# Substitutions in a minibinder against an AraC-like DNA-binding protein

The target is an AraC-like DNA-binding protein from Actinomycetes.

Target sequence: MSTIQVHLPSPTVQQVAGALGGREPDFEALSAVLRGGDPVVEQLLRSLPGAGGVSDLYAESAAAFLATHLLTLGRNERLPGPEHAAVRAGVAIMRERLAEPLTLATIAAEVHLSVYHFVRVFREATGQTPHRYLTRLRIEQAQRLLSTSSLSIEQIARRCGFASPGALSSAFLRQTGVRPSAYRKN

Starting binder sequence: SIKLTAILDLSKLPDLSEEKFREKVRSFFEDNGIEVSDDEFDRFVKQFKEAAKDGTVLVFVEPN

Backbone model:
């Protein structure tokens, strides 16, 4: 996996949150907002020195800036409409279009909420993130296809909206306790 | 370009059992669509468990 990890010490996050005031941050909702990229984060990370040579003060300042930016993103979200109706509509969209490369941005726009607010109210109402909920629906469909067809695992992954057969297999095992191929043989 | 993938808040996880911590990390990767091998997963769990003692918030970024 080609990823870079940036560590934000909890004292830094708490200090910035206190200075900004307001509600405790929902980093899972922020993850959903930022999944498509963020120019400020990208510019900051491109500006970081290479391996080795940063002072503790430089690292602390970069962390404080990043924490401030992330916590500020949530403060500019729209006021919510009727929250239960938006969640119900979002679930309906997921069920109707689960096979598509459905993004949270698309669902949130159709229910007239920001991505941040949609994820927050969805978790509050259902106990799950929208991504996890959609994955459960996709696995239910995969179970049906495994039982009623001879489609390959790759074909089932595509029909259920998974990015890869590996993504399907991992999610399927976690949800059902068995691999897709074993499920079909039973 | 660099693409932010996910944020994991370890500050709220300080005293979980090994099994529950592993489940939280796995759910985090699953919820954010991050695929990892079994070896990578075990390495991240060890890394995140150590970081969680400090209450660290992690930001994952996918390089271009």
């Amino acid at each position: 996996m080609s990823t870079i990890q940036v560590h934000l010490p909890s004292p830094t996050v708490q200090q910035v949150a206190g200075a900004l005031g307001g509600r405790e941050p929902d980093f899972e909702a922020l993850s959903a907002v930022l999944r498509g990229g963020d120019p400020v984060v990208e510019q900051l990370l491109r500006s970081l020195p290479g391996a080795g040579g940063v002072s503790d003060l430089y690292a602390e300042s970069a962390a404080a800036f990043l924490a401030t930016h992330l916590l500020t993103l949530g403060r500019n979200e729209r006021l919510p409409g009727p929250e239960h109706a938006a969640v119900r509509a979002g679930v309906a969209i997921m069920r109707e279009r689960l096979a598509e490369p459905l993004t949270l941005a698309t669902i949130a726009a159709e229910v007239h909420l920001s991505v941040y607010h949609f994820v927050r109210v969805f978790r509050e109402a259902t106990g799950q993130t929208p991504h996890r909920y959609l994955t459960r629906l996709r696995i239910e469909q995969a179970q049906r296809l495994l039982s009623t067809s001879s489609l390959s695992i790759e074909q089932i992954a595509r029909r259920c909206g998974f990015a890869s057969p590996g993504a399907l297999s991992s999610a399927f095992l976690r949800q059902t306790g068995v691999r897709p191929s074993a499920y079909r043989k039973n | 370009s660099i693409k932010l993938t996910a944020i994991l808040d370890l500050s709220k996880l300080p005293d979980l059992s090994e099994e529950k911590f592993r489940e939280k990390v796995r759910s985090f990767f699953e919820d954010n669509g991050i695929e990892v091998s079994d070896d990578e997963f075990d390495r991240f769990v060890k890394q995140f468990k150590e970081a969680a003692k400090d209450g660290t918030v992690l930001v994952f970024v996918e390089p271009n």

Every structure here, and every gain, loss or lack of change in binding, is computed rather than measured.

## F44N

On this prediction, F44N would make binding no different from that of the starting design, our first template. In the binder's second helix, F44 lies against target M1 and Q5. The smaller asparagine only grazes Q5, but binder F48 picks up that contact, which may compensate. The template is unchanged.

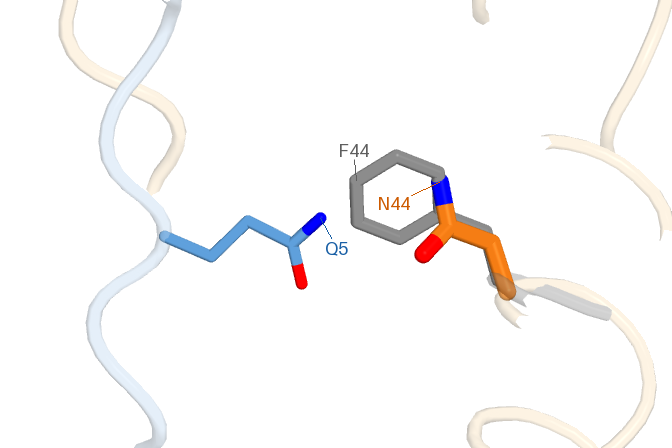
F44N beside target Q5, with the old binder overlaid on the new pose, the old side chain gray, the new one orange and the target blue. Only one of the repeated predictions is pictured each time, with dashes for its possible hydrogen bonds; the text follows the consensus of the predictions, so the two can differ.

## N32H and F60E

The N32H and F60E variant, set against the template, is a weaker predicted binder. In the template, N32 hydrogen-bonds to target R35, and F60 rests on target Q5. The candidate has no reliable bound pose, and the two effects cannot be separated. Neither substitution is kept.

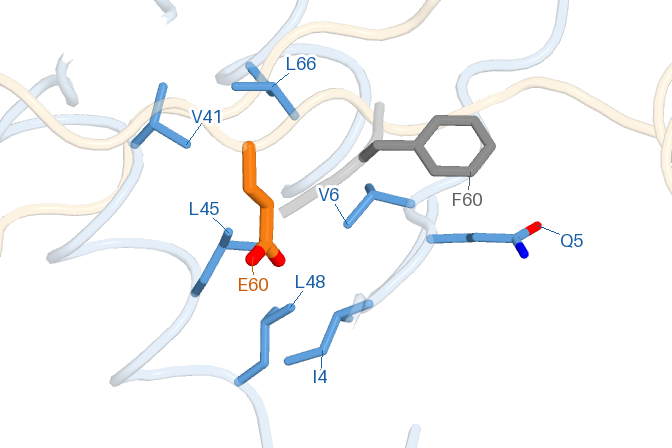
F60E overlaid on the template's pose, with target residues including I4, Q5 and V6.

## V59N

V59N appears detrimental to predicted binding. V59, in the binder's second strand, pairs its backbone with target V6. Asparagine favors strands less than valine does and may unsettle that pairing, though there is no dependable pose to confirm it. Valine stays.

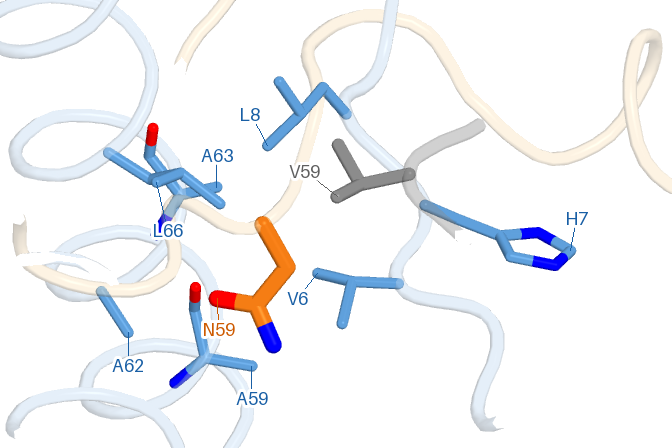
V59N overlaid on the template's pose, with target residues including V6, H7 and L8.

## F60Q

Modelled binding with F60Q worsens. The second strand loses the ring that lay against target Q5, and the candidate cannot be placed with confidence. Because this substitution comes alone, it suggests that a flexible polar side chain is a poor stand-in for the broad aromatic face. The template keeps F60.

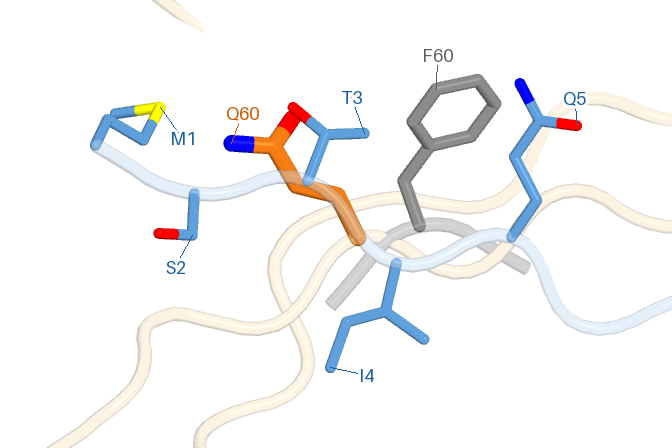
F60Q with target residues M1 through Q5.

## I7L

Once I7L is introduced, the binder is predicted to be neither tighter nor weaker. In the first strand, either side chain meets target F27 and L70, while the backbone hydrogen-bonds to target S31. Leucine also reaches target L30 and L34, but binder F44, T56 and P63 lose contacts, perhaps offsetting the gain. Isoleucine stays.

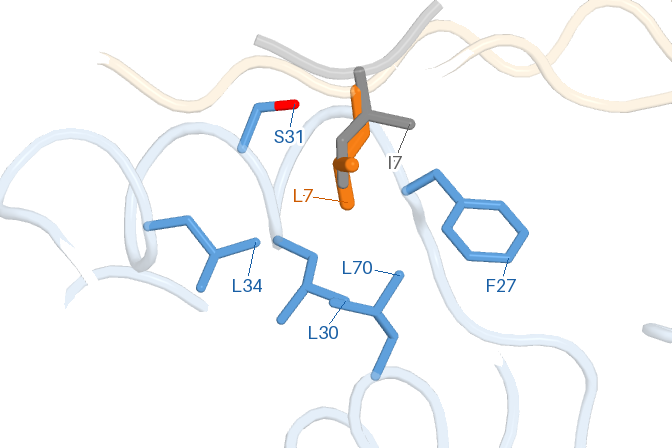
I7L among target F27, L30, S31, L34 and L70.

## L4F

The change is L4F, and the expected hold on the target is neither tighter nor looser. L4, in the first strand, touches target L34. The candidate's pose is uncertain, so contacts cannot explain why the larger ring is tolerated. It is not carried forward.

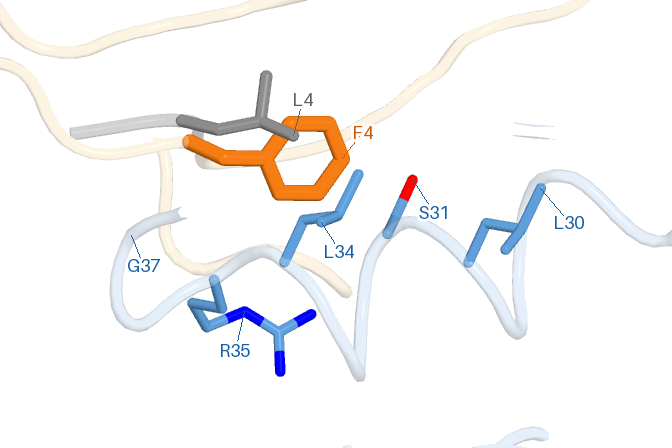
L4F overlaid on the template's pose, with target residues including L34 and R35.

## E40I and F60K

On this prediction, E40I with F60K would make binding weaker. In the template, E40 of the second helix only brushes target M1, while F60 meets target Q5. No trustworthy pose emerges. Losing the ring is a plausible cause given F60Q, but E40I may contribute. Both are set aside.

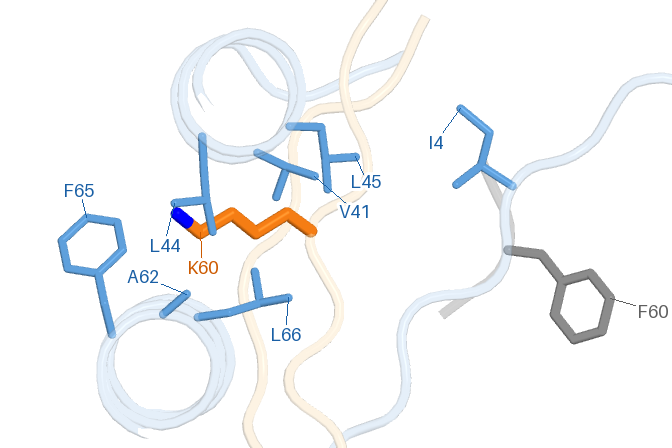
F60K overlaid on the template's pose, with target residues including I4, V41 and L45.

## E62V

The E62V variant, set against the template, is a far stronger predicted binder. Near the end of the second strand, glutamate scarcely reaches target S2, whereas valine settles against target M1. Valine is nonpolar and favors strands, so it probably suits both the methionine and the local backbone.

Contacts also shift elsewhere. Target L34 meets binder T5 and I7 in place of L4, binder D9 gains a backbone hydrogen bond to target E28, and binder F44 loses its packing. This candidate becomes the template.

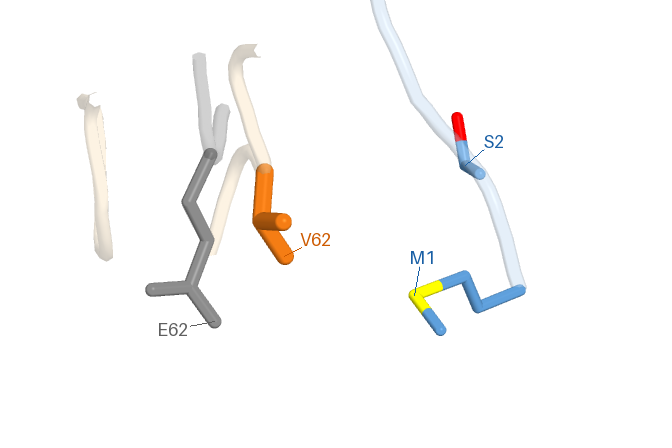
E62V beside target M1 and S2, with the old binder overlaid on the new pose.

## D9H and L58I

Together, D9H and L58I appear detrimental to computed binding. In the first strand, D9 touches target E28 and makes a backbone hydrogen bond to it, while histidine lies against target F27 instead. Binder position 58 keeps its contacts with target Q5 and H7, but nearby T56 loses its hydrogen bond to that histidine. The lost bonds may explain the decline, though neither substitution is isolated. The template stands.

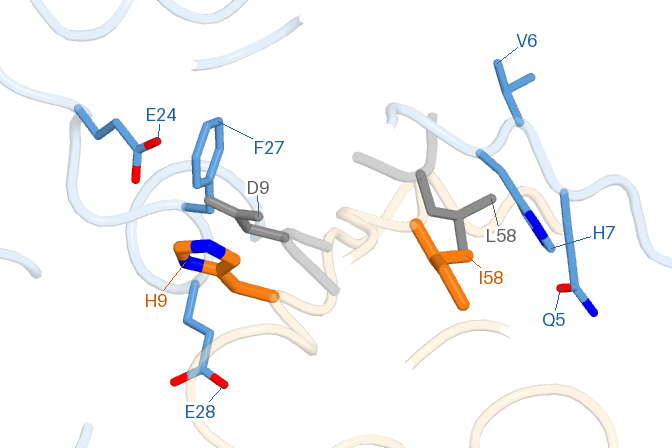
L58I and D9H with target residues including Q5, H7, F27 and E28.

## T5I and P63F

Predicted binding with T5I and P63F improves. In the first strand, threonine meets only target L34, while the more hydrophobic isoleucine also reaches target G37, D38 and V41.

At the end of the second strand, proline touches target S2. Phenylalanine spreads across target S2, T3 and I4 and pairs its backbone with S2. Proline lacks a backbone amide hydrogen, so replacing it plausibly lets the strand pairing extend. Either substitution could account for the gain, and both enter the template.

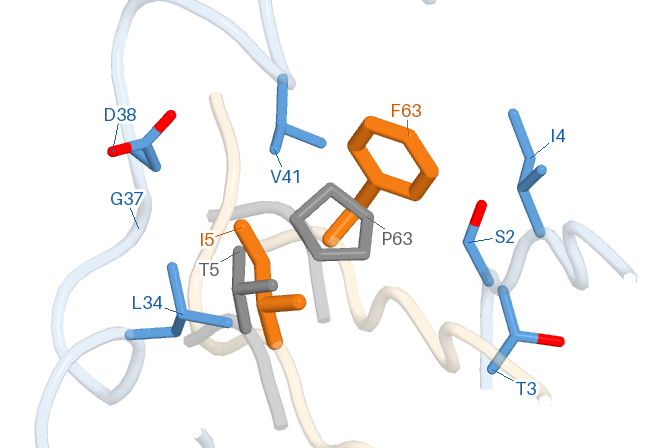
T5I and P63F with target S2, T3, I4, L34, G37, D38 and V41.

## L10A and F60E

Once L10A and F60E are introduced, the binder is expected to bind far more weakly. Binder L10, in a loop, hardly touches target H7, whereas F60 now covers target T3 and Q5. The candidate has no reliable pose. The result fits the earlier replacements of F60, although shortening L10 could also disturb the binder's fold. Neither is kept.

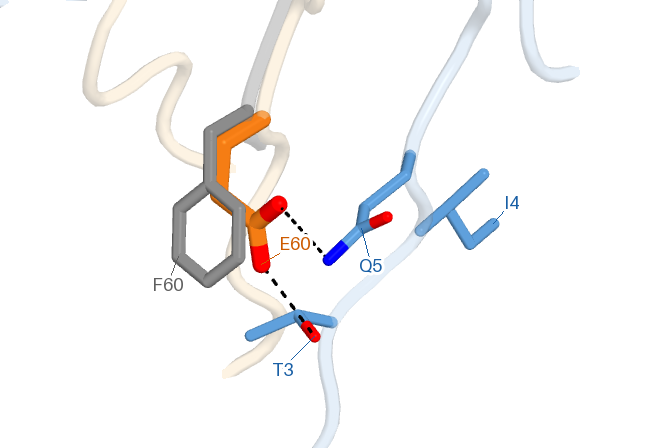
F60E beside target T3, I4 and Q5.

## D31N

The change is D31N, and the predicted hold on the target is tighter. In the binder's first helix, aspartate skims target R35 and asparagine skims target E28, so direct contacts do not explain the gain. Removing a negative charge near that glutamate might help. Elsewhere, binder I7, D9 and V59 gain packing against target L30, F27 and V6, respectively, while binder K24 loses a salt bridge to target E28. D31N joins the template.

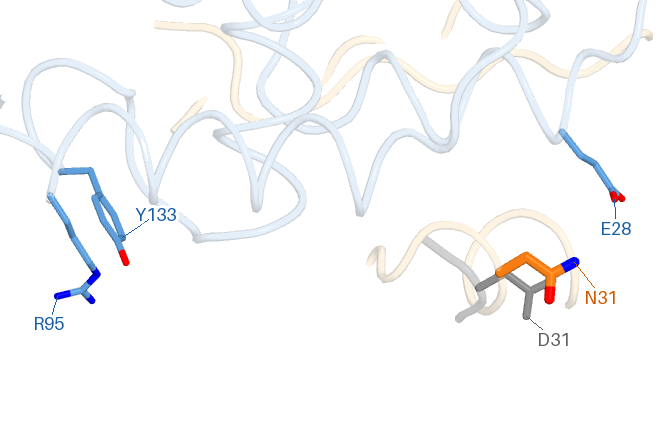
D31N with target E28, R95 and Y133.

## A6I

On this prediction, A6I would make binding weaker. Either side chain at this first-strand position only grazes target S31. However, binder I5 loses the backbone pairing it has with target L34 in the template, and binder A51 and T56 lose packing and a hydrogen bond, respectively, with target H7. The extra bulk may shift how the binder sits. Alanine stays.

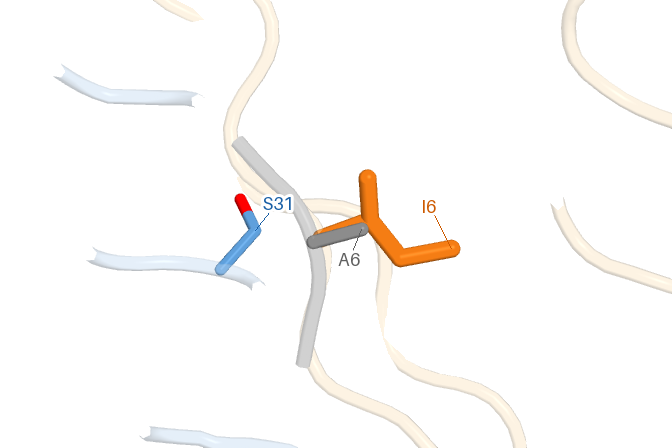
A6I beside target S31.

## A6N and N32Q

The A6N and N32Q variant, set against the template, is a far weaker binder in the model. Both positions remain at the fringe, with binder residue 6 near target S31 and residue 32 moving from there toward target R35. As with A6I, binder I5 loses its backbone bond to target L34, and binder A51 leaves target H7. This hints that position 6 needs to be small, but N32Q may share the blame. Both are dropped.

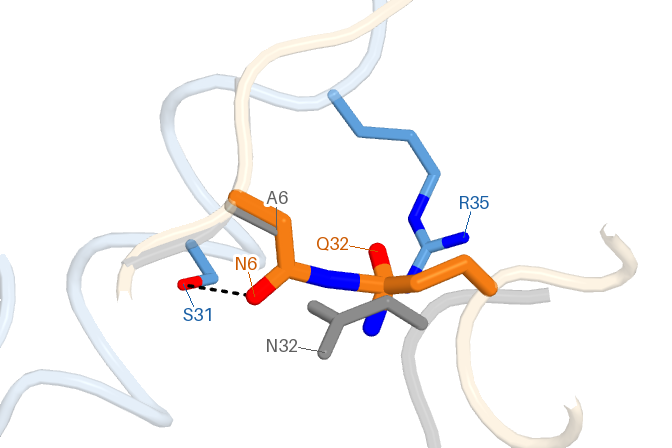
N32Q and A6N with target S31 and R35.

## I2R

I2R appears detrimental to modelled binding. In the binder's opening loop, I2 rests against target G37 and E42. Arginine might seem a natural partner for that glutamate, yet it finds no lasting contact. Binder K3 and I5 lose their backbone bonds to target G36 and L34, and K3 approaches the like charge of target R46. Isoleucine may help seat the first strand, and it is retained.

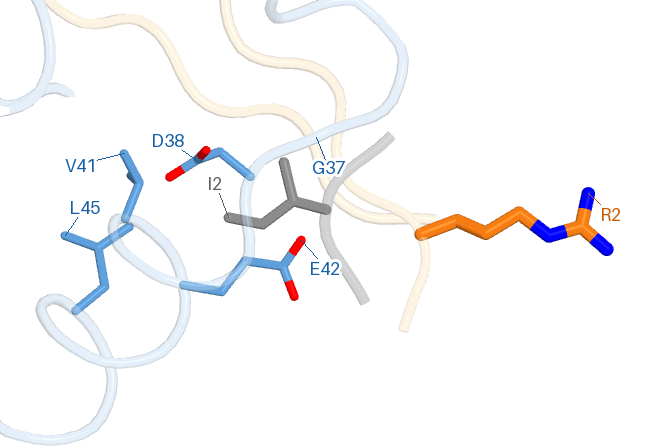
I2R with target G37, D38, V41, E42 and L45.

## I5K and I7L

Predicted binding with I5K and I7L worsens sharply. Lysine still touches target L34 and V41, reaches L45 and forms a salt bridge with target E42. However, it gives up target G37 and D38, and the backbone bonds from binder positions 3 and 5 disappear.

Leucine at position 7 preserves the old contacts and was neutral on an earlier template, so I5K is the likelier cause. A new salt bridge seemingly cannot repay the lost strand pairing. The template is unchanged.

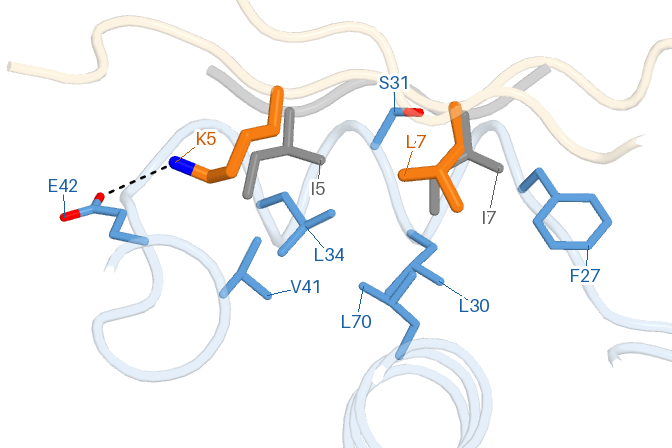
I5K and I7L with target residues including F27, L34, V41 and E42.

## The resulting design

The best design carries T5I, D31N, E62V and P63F. It is predicted to bind far more strongly than the start, with a confidently modelled interface.

Final sequence: SIKLIAILDLSKLPDLSEEKFREKVRSFFENNGIEVSDDEFDRFVKQFKEAAKDGTVLVFVVFN

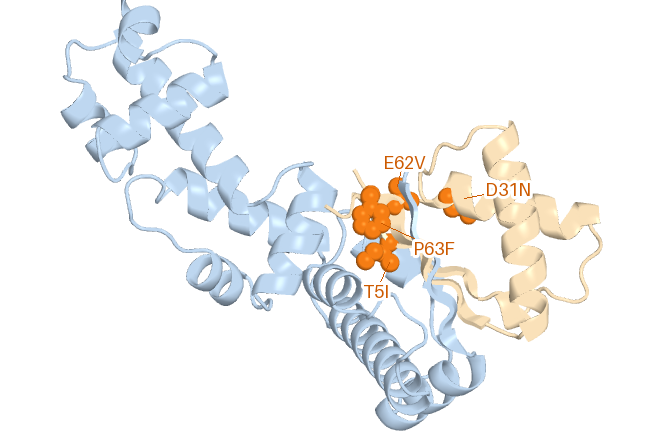
The whole final complex, with the target pale blue, the binder pale orange and the side chains that differ from the start as orange spheres.

## What this target wants from a binder

The predictions favor backbone pairing in two places, supported by hydrophobic side chains. In the second strand, binder V57, V59, V61 and F63 pair with target L8, V6, I4 and S2. Here the favored residues are a strand-forming valine at 59 and 62 and an aromatic ring at 60. Phenylalanine at 63 is also favored, though its benefit is seen only together with T5I.

In the first strand, binder K3 and I5 pair with target G36 and L34. The models prefer isoleucine at binder positions 2 and 5 and a small residue at 6, and they accept isoleucine or leucine at 7, against the target helix bearing F27 and L34. At the edge of the interface, neutral asparagine is preferred to aspartate at binder position 31.

The predictions argue against polar replacements at binder positions 59 and 60, positive charges at 2 and 5, and added bulk at 6. A new side-chain contact looks like a poor trade when it costs backbone pairing.